Sequence changes in a minibinder against branched-chain amino acid aminotransferase

Target, branched-chain amino acid aminotransferase from Metabacillus fastidiosus (possibly one domain of it): MFMLKDAVKDYITGKENFRLFKEEKELMASDELLSASIAAEEETGYSRFSDAYIERVHKETEELISEETAAVFLKQPIRFLKENKQEFIYLESEALDIIKADALTFEEDDVFKTYTVLLGLRQPKKKGNEIKEFLRQELKDESSAFQLMFNDKDGLWDVNFTLNNLKDFDENISFGEAYELIYRLLFRLVTAVEK
Starting binder, a minibinder of 89 residues: PSRKEKKRKAILRREIRRLQQVIIFLRLMQPKLSEKELKRRVVEILEKRQSPYQKRLLKEVEEVEMTPEDVEEIIRIAKEFIEEVRELF

The two are predicted to dock like this:
Amino acid sequence: MFMLKDAVKDYITGKENFRLFKEEKELMASDELLSASIAAEEETGYSRFSDAYIERVHKETEELISEETAAVFLKQPIRFLKENKQEFIYLESEALDIIKADALTFEEDDVFKTYTVLLGLRQPKKKGNEIKEFLRQELKDESSAFQLMFNDKDGLWDVNFTLNNLKDFDENISFGEAYELIYRLLFRLVTAVEK
Amino acid sequence: PSRKEKKRKAILRREIRRLQQVIIFLRLMQPKLSEKELKRRVVEILEKRQSPYQKRLLKEVEEVEMTPEDVEEIIRIAKEFIEEVRELF
């Protein structure tokens, strides 16, 4: 809990204008920073991810196909991944630092024909059971809904999960909307896992 | 960490995902595999990396109805896939 609050505080620091999701405002409301959190406009979409660095990358060659602008690409329907099965999307943004995620990659799962997101999550190895239980509750069935593997060298959980299993998932969502669902889920996860 | 390092980790994470998918598939199609045999097959796939042969296997799984005969055929194809990759080296 304290680490997550510090991360939100760091995100706010030095910004004249910023938006916070409801979950973030609620976390900060329990802290001495109430004036900053009250002043923040509530984020209800994905405008706060406009800084995102986005690449289209070829799955087999790993070569850059195109660097995309966030303003345009976040509006792109996620079905782009089914129309371009040989590509994956690499995405970074400042907001990911709050939840201690390194980057997001998006791709179509060739076997199950679903959308998958992959990321590295910086949480202690001993938190594995808590992370697993949270994802079980949020994503229903565990057999193919998510996978976790701890990387001891990097101190990161290698996480992947099926976007189609998210409560608010819809086949017509954009990458921006998908990122919003993923970020808010992971924020709740980190909230639940940190003391 | 630099963007280059984050991208390297992202690519490795994709490779791990593909192997997890093979494990999930093998468990679904061949629930009687011993842990020893499963680990052996995973190690062999890791040594081959993401080759065109792995893509062919996944494609065939997608097109196959789930009958006992289809499972045995997929196992045969997987074994041939491993042997074909070995012969290239």

The structures and binding effects described here were all computed from structural models; none was measured. The target site was built mostly from strands, with loops at its edges. It was rich in acid: Glu55, Glu92, Glu107, Asp109 and Asp158 lay on strands, and Glu60, Glu62, Asp102, Asp110 and Asp154 in loops. Between them sat Tyr53, Phe88, Tyr90, Leu118 and Met149, with Val111 and Phe112 in a nearby loop.

The starting binder met this surface mainly with helix 1, whose Arg3, Lys7, Lys9, Arg13, Arg14 and Arg17 all formed salt bridges with target acids. Each trial below was compared with the parent sequence, meaning the best design up to that point. Substitutions were carried forward only when predicted binding improved.

1. Trial 1 made the substitution R86K in helix 4. Predicted binding was essentially unchanged, and the parent sequence stayed as it was. Arg86 had no steady contact with the target, while Lys86 lay against the target's Asp110. Elsewhere, the binder's Leu58 lost its contact with Val111, and its Glu5 came near Asp154, a pairing of like charges. The small gain and small losses may simply have offset one another.

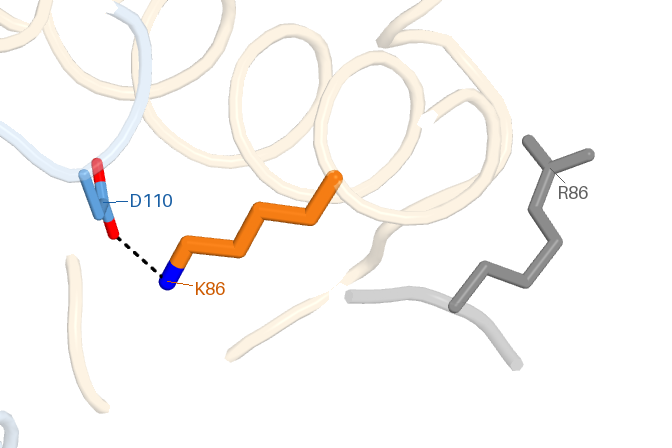
Close-up of R86K, with the old binder laid onto the new pose: old side chain gray, new one orange, and the target's Asp110 blue. Dashes in these pictures mark polar contacts in a single prediction; only those that persist from model to model count as bonds in the text.

2. Trial 2 combined K7I and R13Y, both in helix 1. The pair was predicted to impair binding, so neither was kept. Lys7 had bridged Glu55 and packed against Tyr90; Ile7 touched Val57, Phe88 and Tyr90 instead. Arg13 had bridged Asp102 and Asp158, whereas Tyr13 kept only a hydrogen bond to Asp158, with packing on Leu118 and Met149. The pose also shifted. Loss of positive charge beside acids probably hurt, though the trial could not say which substitution mattered more.

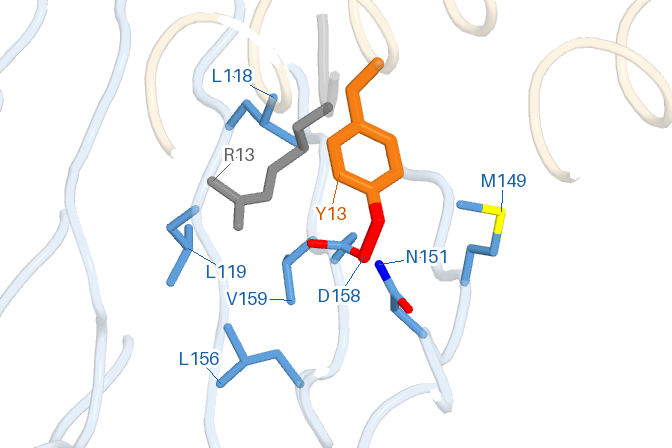
Close-up of R13Y, with the target's Leu118, Leu119, Met149, Asn151, Leu156, Asp158 and Val159 drawn.

3. Trial 3 combined Q20W in helix 1 with K55G in helix 3. Predicted binding was about the same, and the parent sequence was retained. Gln20 had packed on Gln147 and hydrogen-bonded to Asn160. Trp20 kept the packing but lost the hydrogen bond. Residue 55 had no steady target contact before or after. The larger aromatic surface may have made up for the lost polar contact.

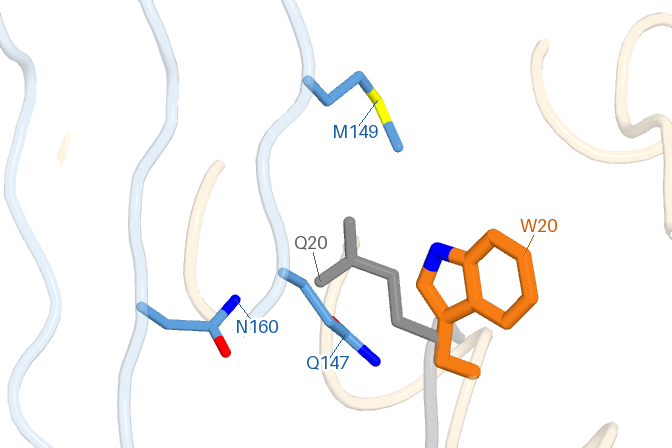
Close-up of Q20W, with the target's Gln147, Met149 and Asn160 drawn.

4. Trial 4 combined I11L and R14E in helix 1. Together they were predicted to diminish binding by a large margin, and both were dropped. In the parent sequence, Ile11 packed on Glu62, while Arg14 bridged Glu107 and lay against Lys59 and Phe88. The variant gave no reliable pose, so its new contacts could not be read. Placing Glu14 where Arg14 had faced Glu107 would be expected to cause repulsion, but the share owed to I11L remained open.

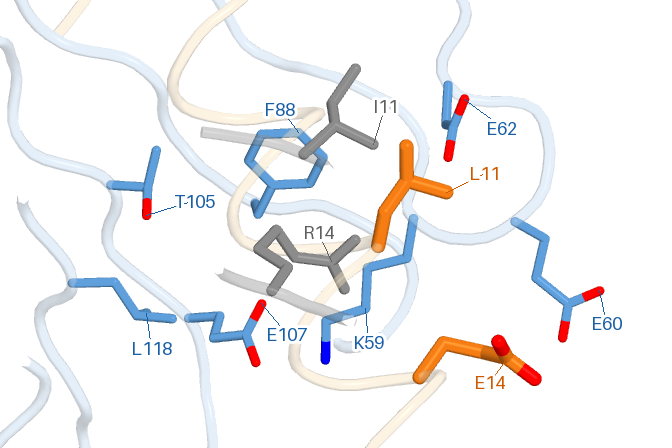
Close-up of R14E and I11L, with the variant laid onto the earlier design's pose and the target's Lys59, Glu60, Glu62, Phe88, Thr105, Glu107 and Leu118 drawn.

5. Trial 5 combined R3Y and I16K in helix 1. Predicted binding was unchanged to any useful degree, and the parent sequence stood. Arg3 had bridged Glu92 and packed on Tyr53. Tyr3 instead packed on Tyr53, Glu55 and Tyr90 and hydrogen-bonded to Glu55. Ile16 gave up its packing on Met149, and Lys16 gained a salt bridge with Asp158. New aromatic and charged contacts plausibly replaced the old ones.

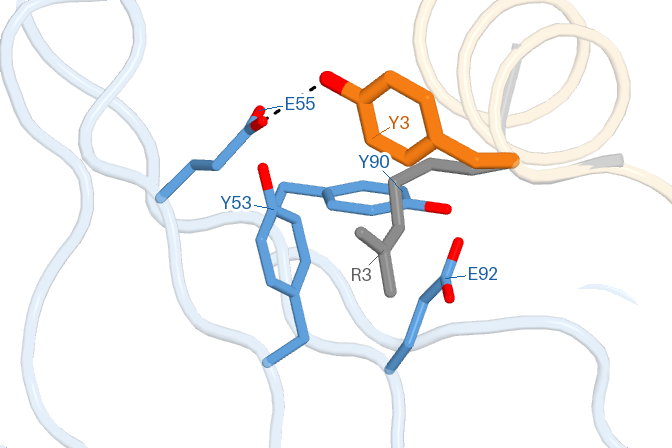
Close-up of R3Y, with the target's Tyr53, Glu55, Tyr90 and Glu92 drawn.

6. Trial 6 made the substitution K9L in helix 1. Predicted binding held level, and Lys9 was retained. Lys9 had formed a salt bridge with Asp154. Leu9 made only light contact with Asp102, Asn151, Asp154 and Leu156, and the binder's Lys7 no longer packed on Glu55. The bridge to Asp154 therefore seemed to contribute little by itself.

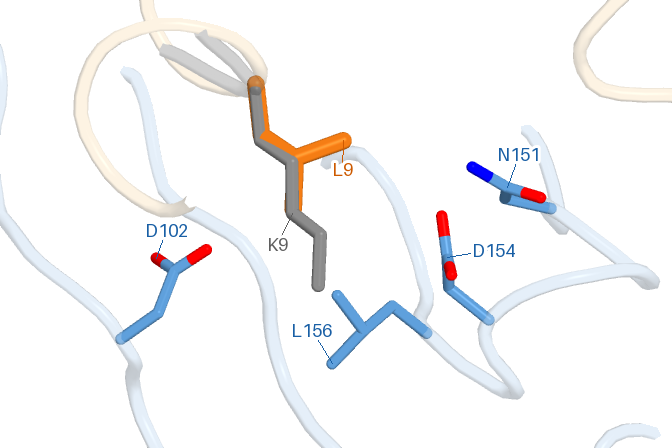
Close-up of K9L, with the target's Asp102, Asn151, Asp154 and Leu156 drawn.

7. Trial 7 made the substitution R17K in helix 1. Predicted binding was much the same, so Arg17 stayed. Arg17 had bridged Asp109, packed on Leu118 and hydrogen-bonded to Asn160. Lys17 lost that hydrogen bond but bridged both Glu107 and Asp109, and packed on Thr116, Leu118 and Asn160. Keeping a positive charge near these acids probably explains the even result.

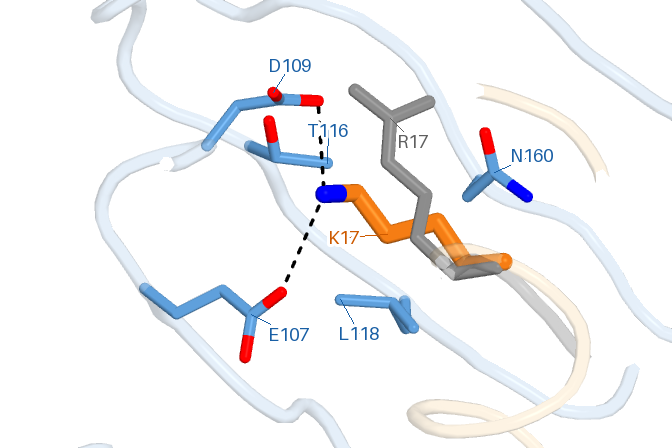
Close-up of R17K, with the target's Glu107, Asp109, Thr116, Leu118 and Asn160 drawn.

8. Trial 8 made the substitution R13I in helix 1. It was predicted to boost binding by a large margin, and Ile13 was carried into the parent sequence. Arg13 had bridged Asp102 and Asp158; Ile13 merely packed on Leu118 and Asp158. Elsewhere, the binder's Phe25 and Leu28 now packed on Phe112, and Arg14 hydrogen-bonded to the backbone of Lys59. The local exchange does not explain the gain. The added contacts farther along the helix may have contributed.

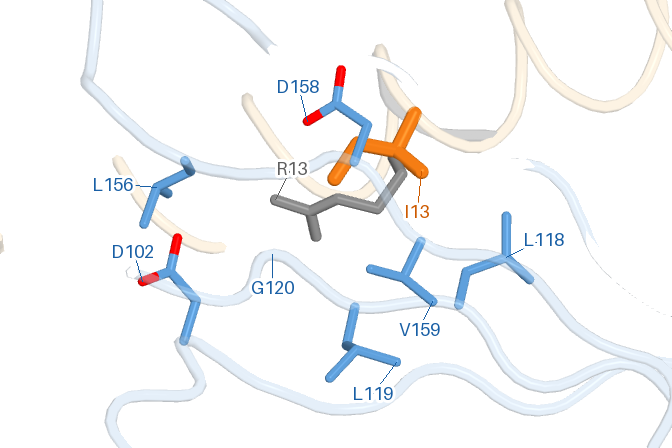
Close-up of R13I, with the target's Asp102, Leu118, Leu119, Gly120, Leu156, Asp158 and Val159 drawn.

9. Trial 9 made the substitution I11L alone, on the parent sequence carrying Ile13. It was predicted to impair binding severely, and Ile11 was kept. Ile11 had packed on Glu62, but no dependable pose emerged for Leu11, so there were no new contacts to compare. The two side chains are equally greasy and similar in size, differing in where they branch. Sensitivity to shape is a possible reason, not one the contacts demonstrate.

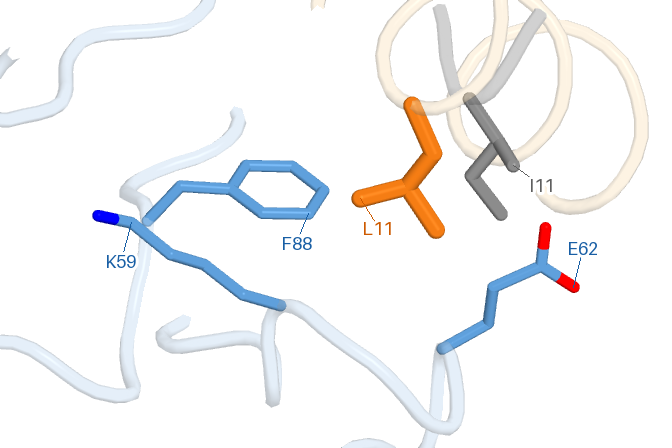
Close-up of I11L, with the target's Lys59, Glu62 and Phe88 drawn.

10. Trial 10 combined I11L with R86K. Predicted binding was greatly reduced, and neither substitution was kept. In this parent sequence, unlike the starting design, Arg86 packed on Met149 and hydrogen-bonded to the backbone of Phe150. The model settled on no trustworthy pose for the variant. I11L had already been predicted to cause a large loss alone, so this pair did not show what R86K added.

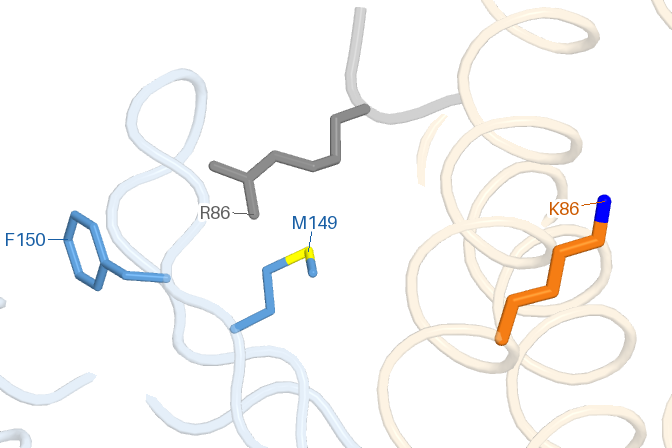
Close-up of R86K, with the variant laid onto the earlier design's pose and the target's Met149 and Phe150 drawn.

11. Trial 11 made the substitution R86K alone. It was predicted to diminish binding strongly, and Arg86 remained. The contacts at stake were again Met149 and the backbone of Phe150, and the pose for Lys86 was too uncertain to interpret. The same substitution had been neutral in the starting design, where Arg86 had no steady contact. Its cost may therefore have depended on the contacts Arg86 had since acquired.

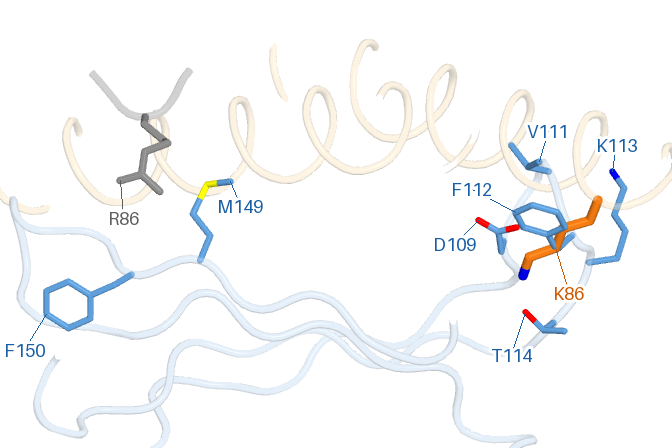
Close-up of R86K, with the variant laid onto the earlier design's pose and the target's Asp109, Val111, Phe112, Lys113, Thr114, Met149 and Phe150 drawn.

12. Trial 12 combined I13R in helix 1 with E87Q in helix 4. Together they were predicted to improve binding, and both entered the parent sequence. Arg13 again bridged Asp102 and Asp158 and packed on Leu119. Glu87 had formed a salt bridge with Lys153; Gln87 gave that up for a hydrogen bond from its backbone to Lys153. Restored charge pairing at position 13 may have helped, but this comparison did not separate the two substitutions.

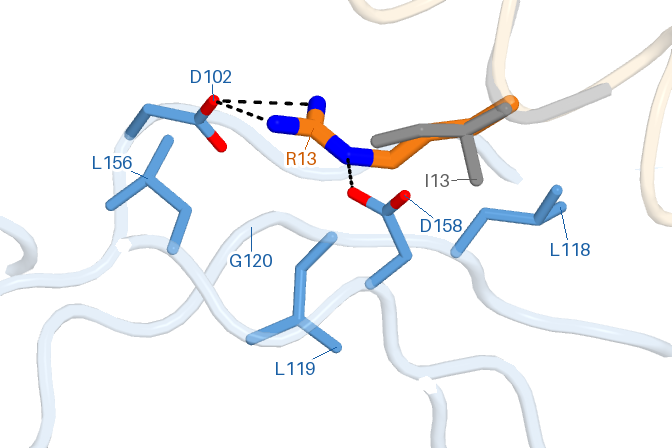
Close-up of I13R, with the target's Asp102, Leu118, Leu119, Gly120, Leu156 and Asp158 drawn.

13. Trial 13 made the substitution R18K in helix 1. Predicted binding barely differed, and Arg18 was retained. Arg18 had formed a salt bridge with Glu60, whereas Lys18 made no steady contact with the target. That bridge thus appeared to carry little weight on its own.

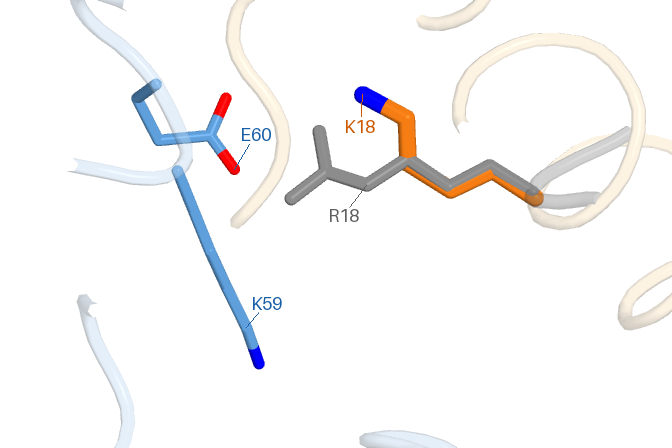
Close-up of R18K, with the target's Lys59 and Glu60 drawn.

14. Trial 14 combined Q50H, in a loop, with R86I in helix 4. Predicted binding was effectively unchanged, and the parent sequence was kept. His50 preserved the packing on Glu60 and the hydrogen bond from its own backbone to that residue. Ile86 lost the hydrogen bond to the backbone of Phe150 but still packed on Met149 and added Lys153. Retained greasy contact may have compensated at position 86. Arg13 also exchanged its bridge to Asp158 for one to Asp154.

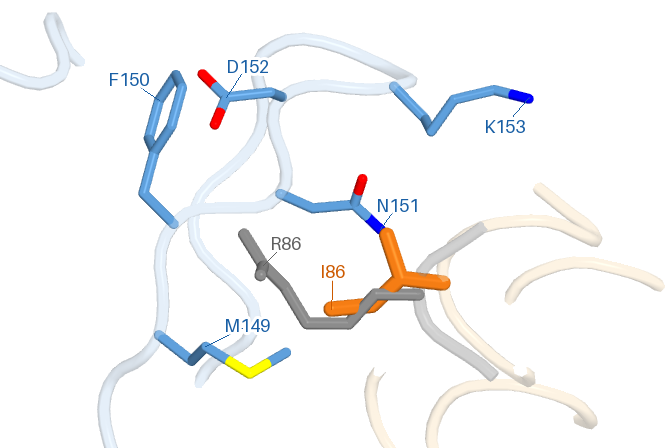
Close-up of R86I, with the target's Met149, Phe150, Asn151, Asp152 and Lys153 drawn.

15. Trial 15 combined R14F in helix 1 with I45F in helix 2. Predicted binding stayed nearly constant, and neither was adopted. Arg14 had bridged Glu107 and hydrogen-bonded to the backbone of Lys59. Phe14 lost both interactions yet still packed on Lys59, Phe88 and Glu107. Phe45 kept the packing of Ile45 on Val111. Aromatic contact with Phe88 may have offset the missing charge.

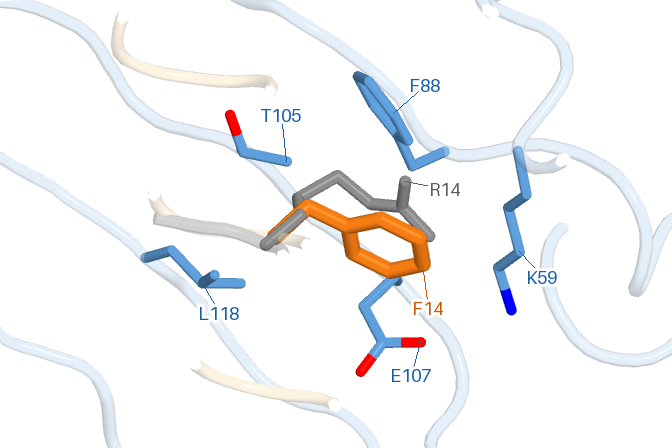
Close-up of R14F, with the target's Lys59, Phe88, Thr105, Glu107 and Leu118 drawn.

16. Trial 16 made the substitution R3K in helix 1. Predicted binding was sharply reduced, and Arg3 stayed. Lys3 preserved both the packing on Tyr53 and the salt bridge with Glu92, losing only the packing on Glu92. The pose shifted, however: Lys6 left Asp102, Gln21 lost its hydrogen bond to Asp110, and Ile45 left Val111. These changes accompanied the loss, but the contacts at position 3 do not explain its size.

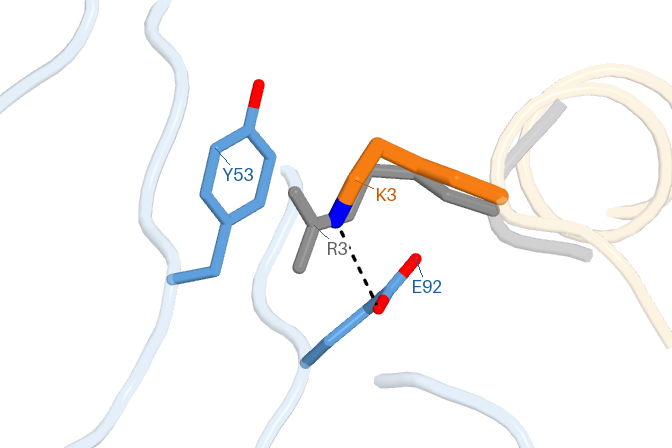
Close-up of R3K, with the target's Tyr53 and Glu92 drawn.

17. Trial 17 made the substitution R18Y in helix 1. It was predicted to impair binding heavily, and Arg18 was kept. Tyr18 dropped the bridge to Glu60 and packed on Asp110 and Val111. The pose moved, Gln21 lost its hydrogen bond to Asp109, and the binder's Glu5 and Glu15 came near the target's Asp154 and Glu62. Because R18K had also lost the bridge without harm, the shifted arrangement is the likelier reason.

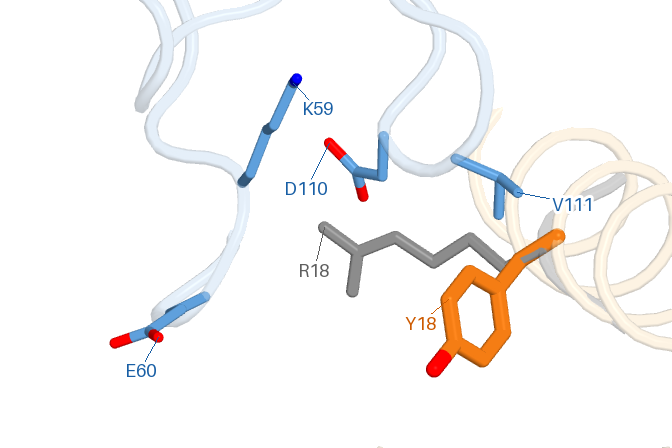
Close-up of R18Y, with the target's Lys59, Glu60, Asp110 and Val111 drawn.

18. Trial 18 made the substitution Q21T in helix 1. It was predicted to diminish binding by a wide margin, and Gln21 was retained. Gln21 had hydrogen-bonded to Asp109 and Asp110 while packing on Asp109 and Val111. Thr21 packed on Val111 and Phe112 but made neither hydrogen bond. The shorter side chain probably could not replace those polar contacts. Two contacts with Glu60, from Arg18 and the backbone of Gln50, also disappeared.

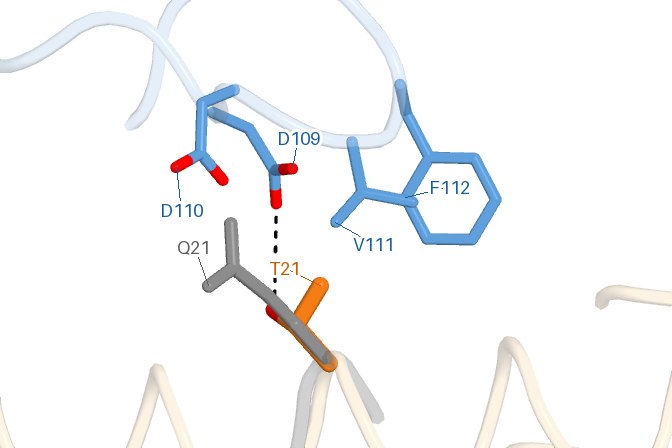
Close-up of Q21T, with the target's Asp109, Asp110, Val111 and Phe112 drawn.

The best design overall was the parent sequence established in trial 12. Since I13R had reversed R13I, it differed from the starting binder only by E87Q, yet its predicted binding was far better.

Final binder: PSRKEKKRKAILRREIRRLQQVIIFLRLMQPKLSEKELKRRVVEILEKRQSPYQKRLLKEVEEVEMTPEDVEEIIRIAKEFIEEVRQLF

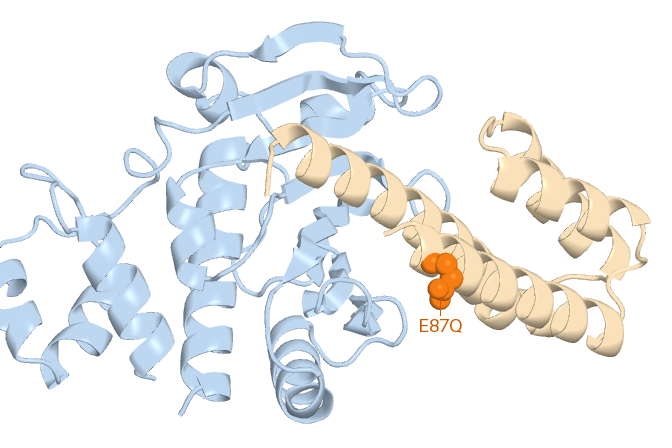
The whole final complex, with the target pale blue, the binder pale orange, and the side chain that differs from the start shown as orange spheres.

For this target, the predictions favor a helix rich in basic residues laid across an acidic, partly greasy strand surface. Not every salt bridge mattered equally: K9L and R18K each removed one at no clear predicted cost. Arg17 could become Lys, which kept the charge near Glu107 and Asp109.

The most sensitive positions in helix 1 were 3, 11 and 21. Position 3 favored Arg over Lys; Tyr was tolerated alongside I16K. Position 11 favored Ile over Leu, for reasons the models left unclear. Position 21 favored Gln, long enough and polar enough to reach Asp109 and Asp110. Position 18 accepted Arg or Lys but not Tyr.

Position 14 suited Arg, while Phe was tolerated alongside I45F; an acidic side chain facing Glu107 looks unwise, although R14E was tried only with I11L. Position 13 depended on context: Ile was favored over Arg in the starting design, yet the best design carried Arg. Near Val111 and Phe112, the greasy side chains Ile24, Phe25, Leu28 and Ile45 supplied packing, though most were never varied.

In helix 4, Arg86 was worth keeping once it reached Met149 and Phe150. Lys there was predicted to be costly, whereas Ile, tried with Q50H, was tolerated. Gln87 was favored over Glu: it was the sole difference between the first and best designs, although the contacts do not fully explain so large a predicted gain.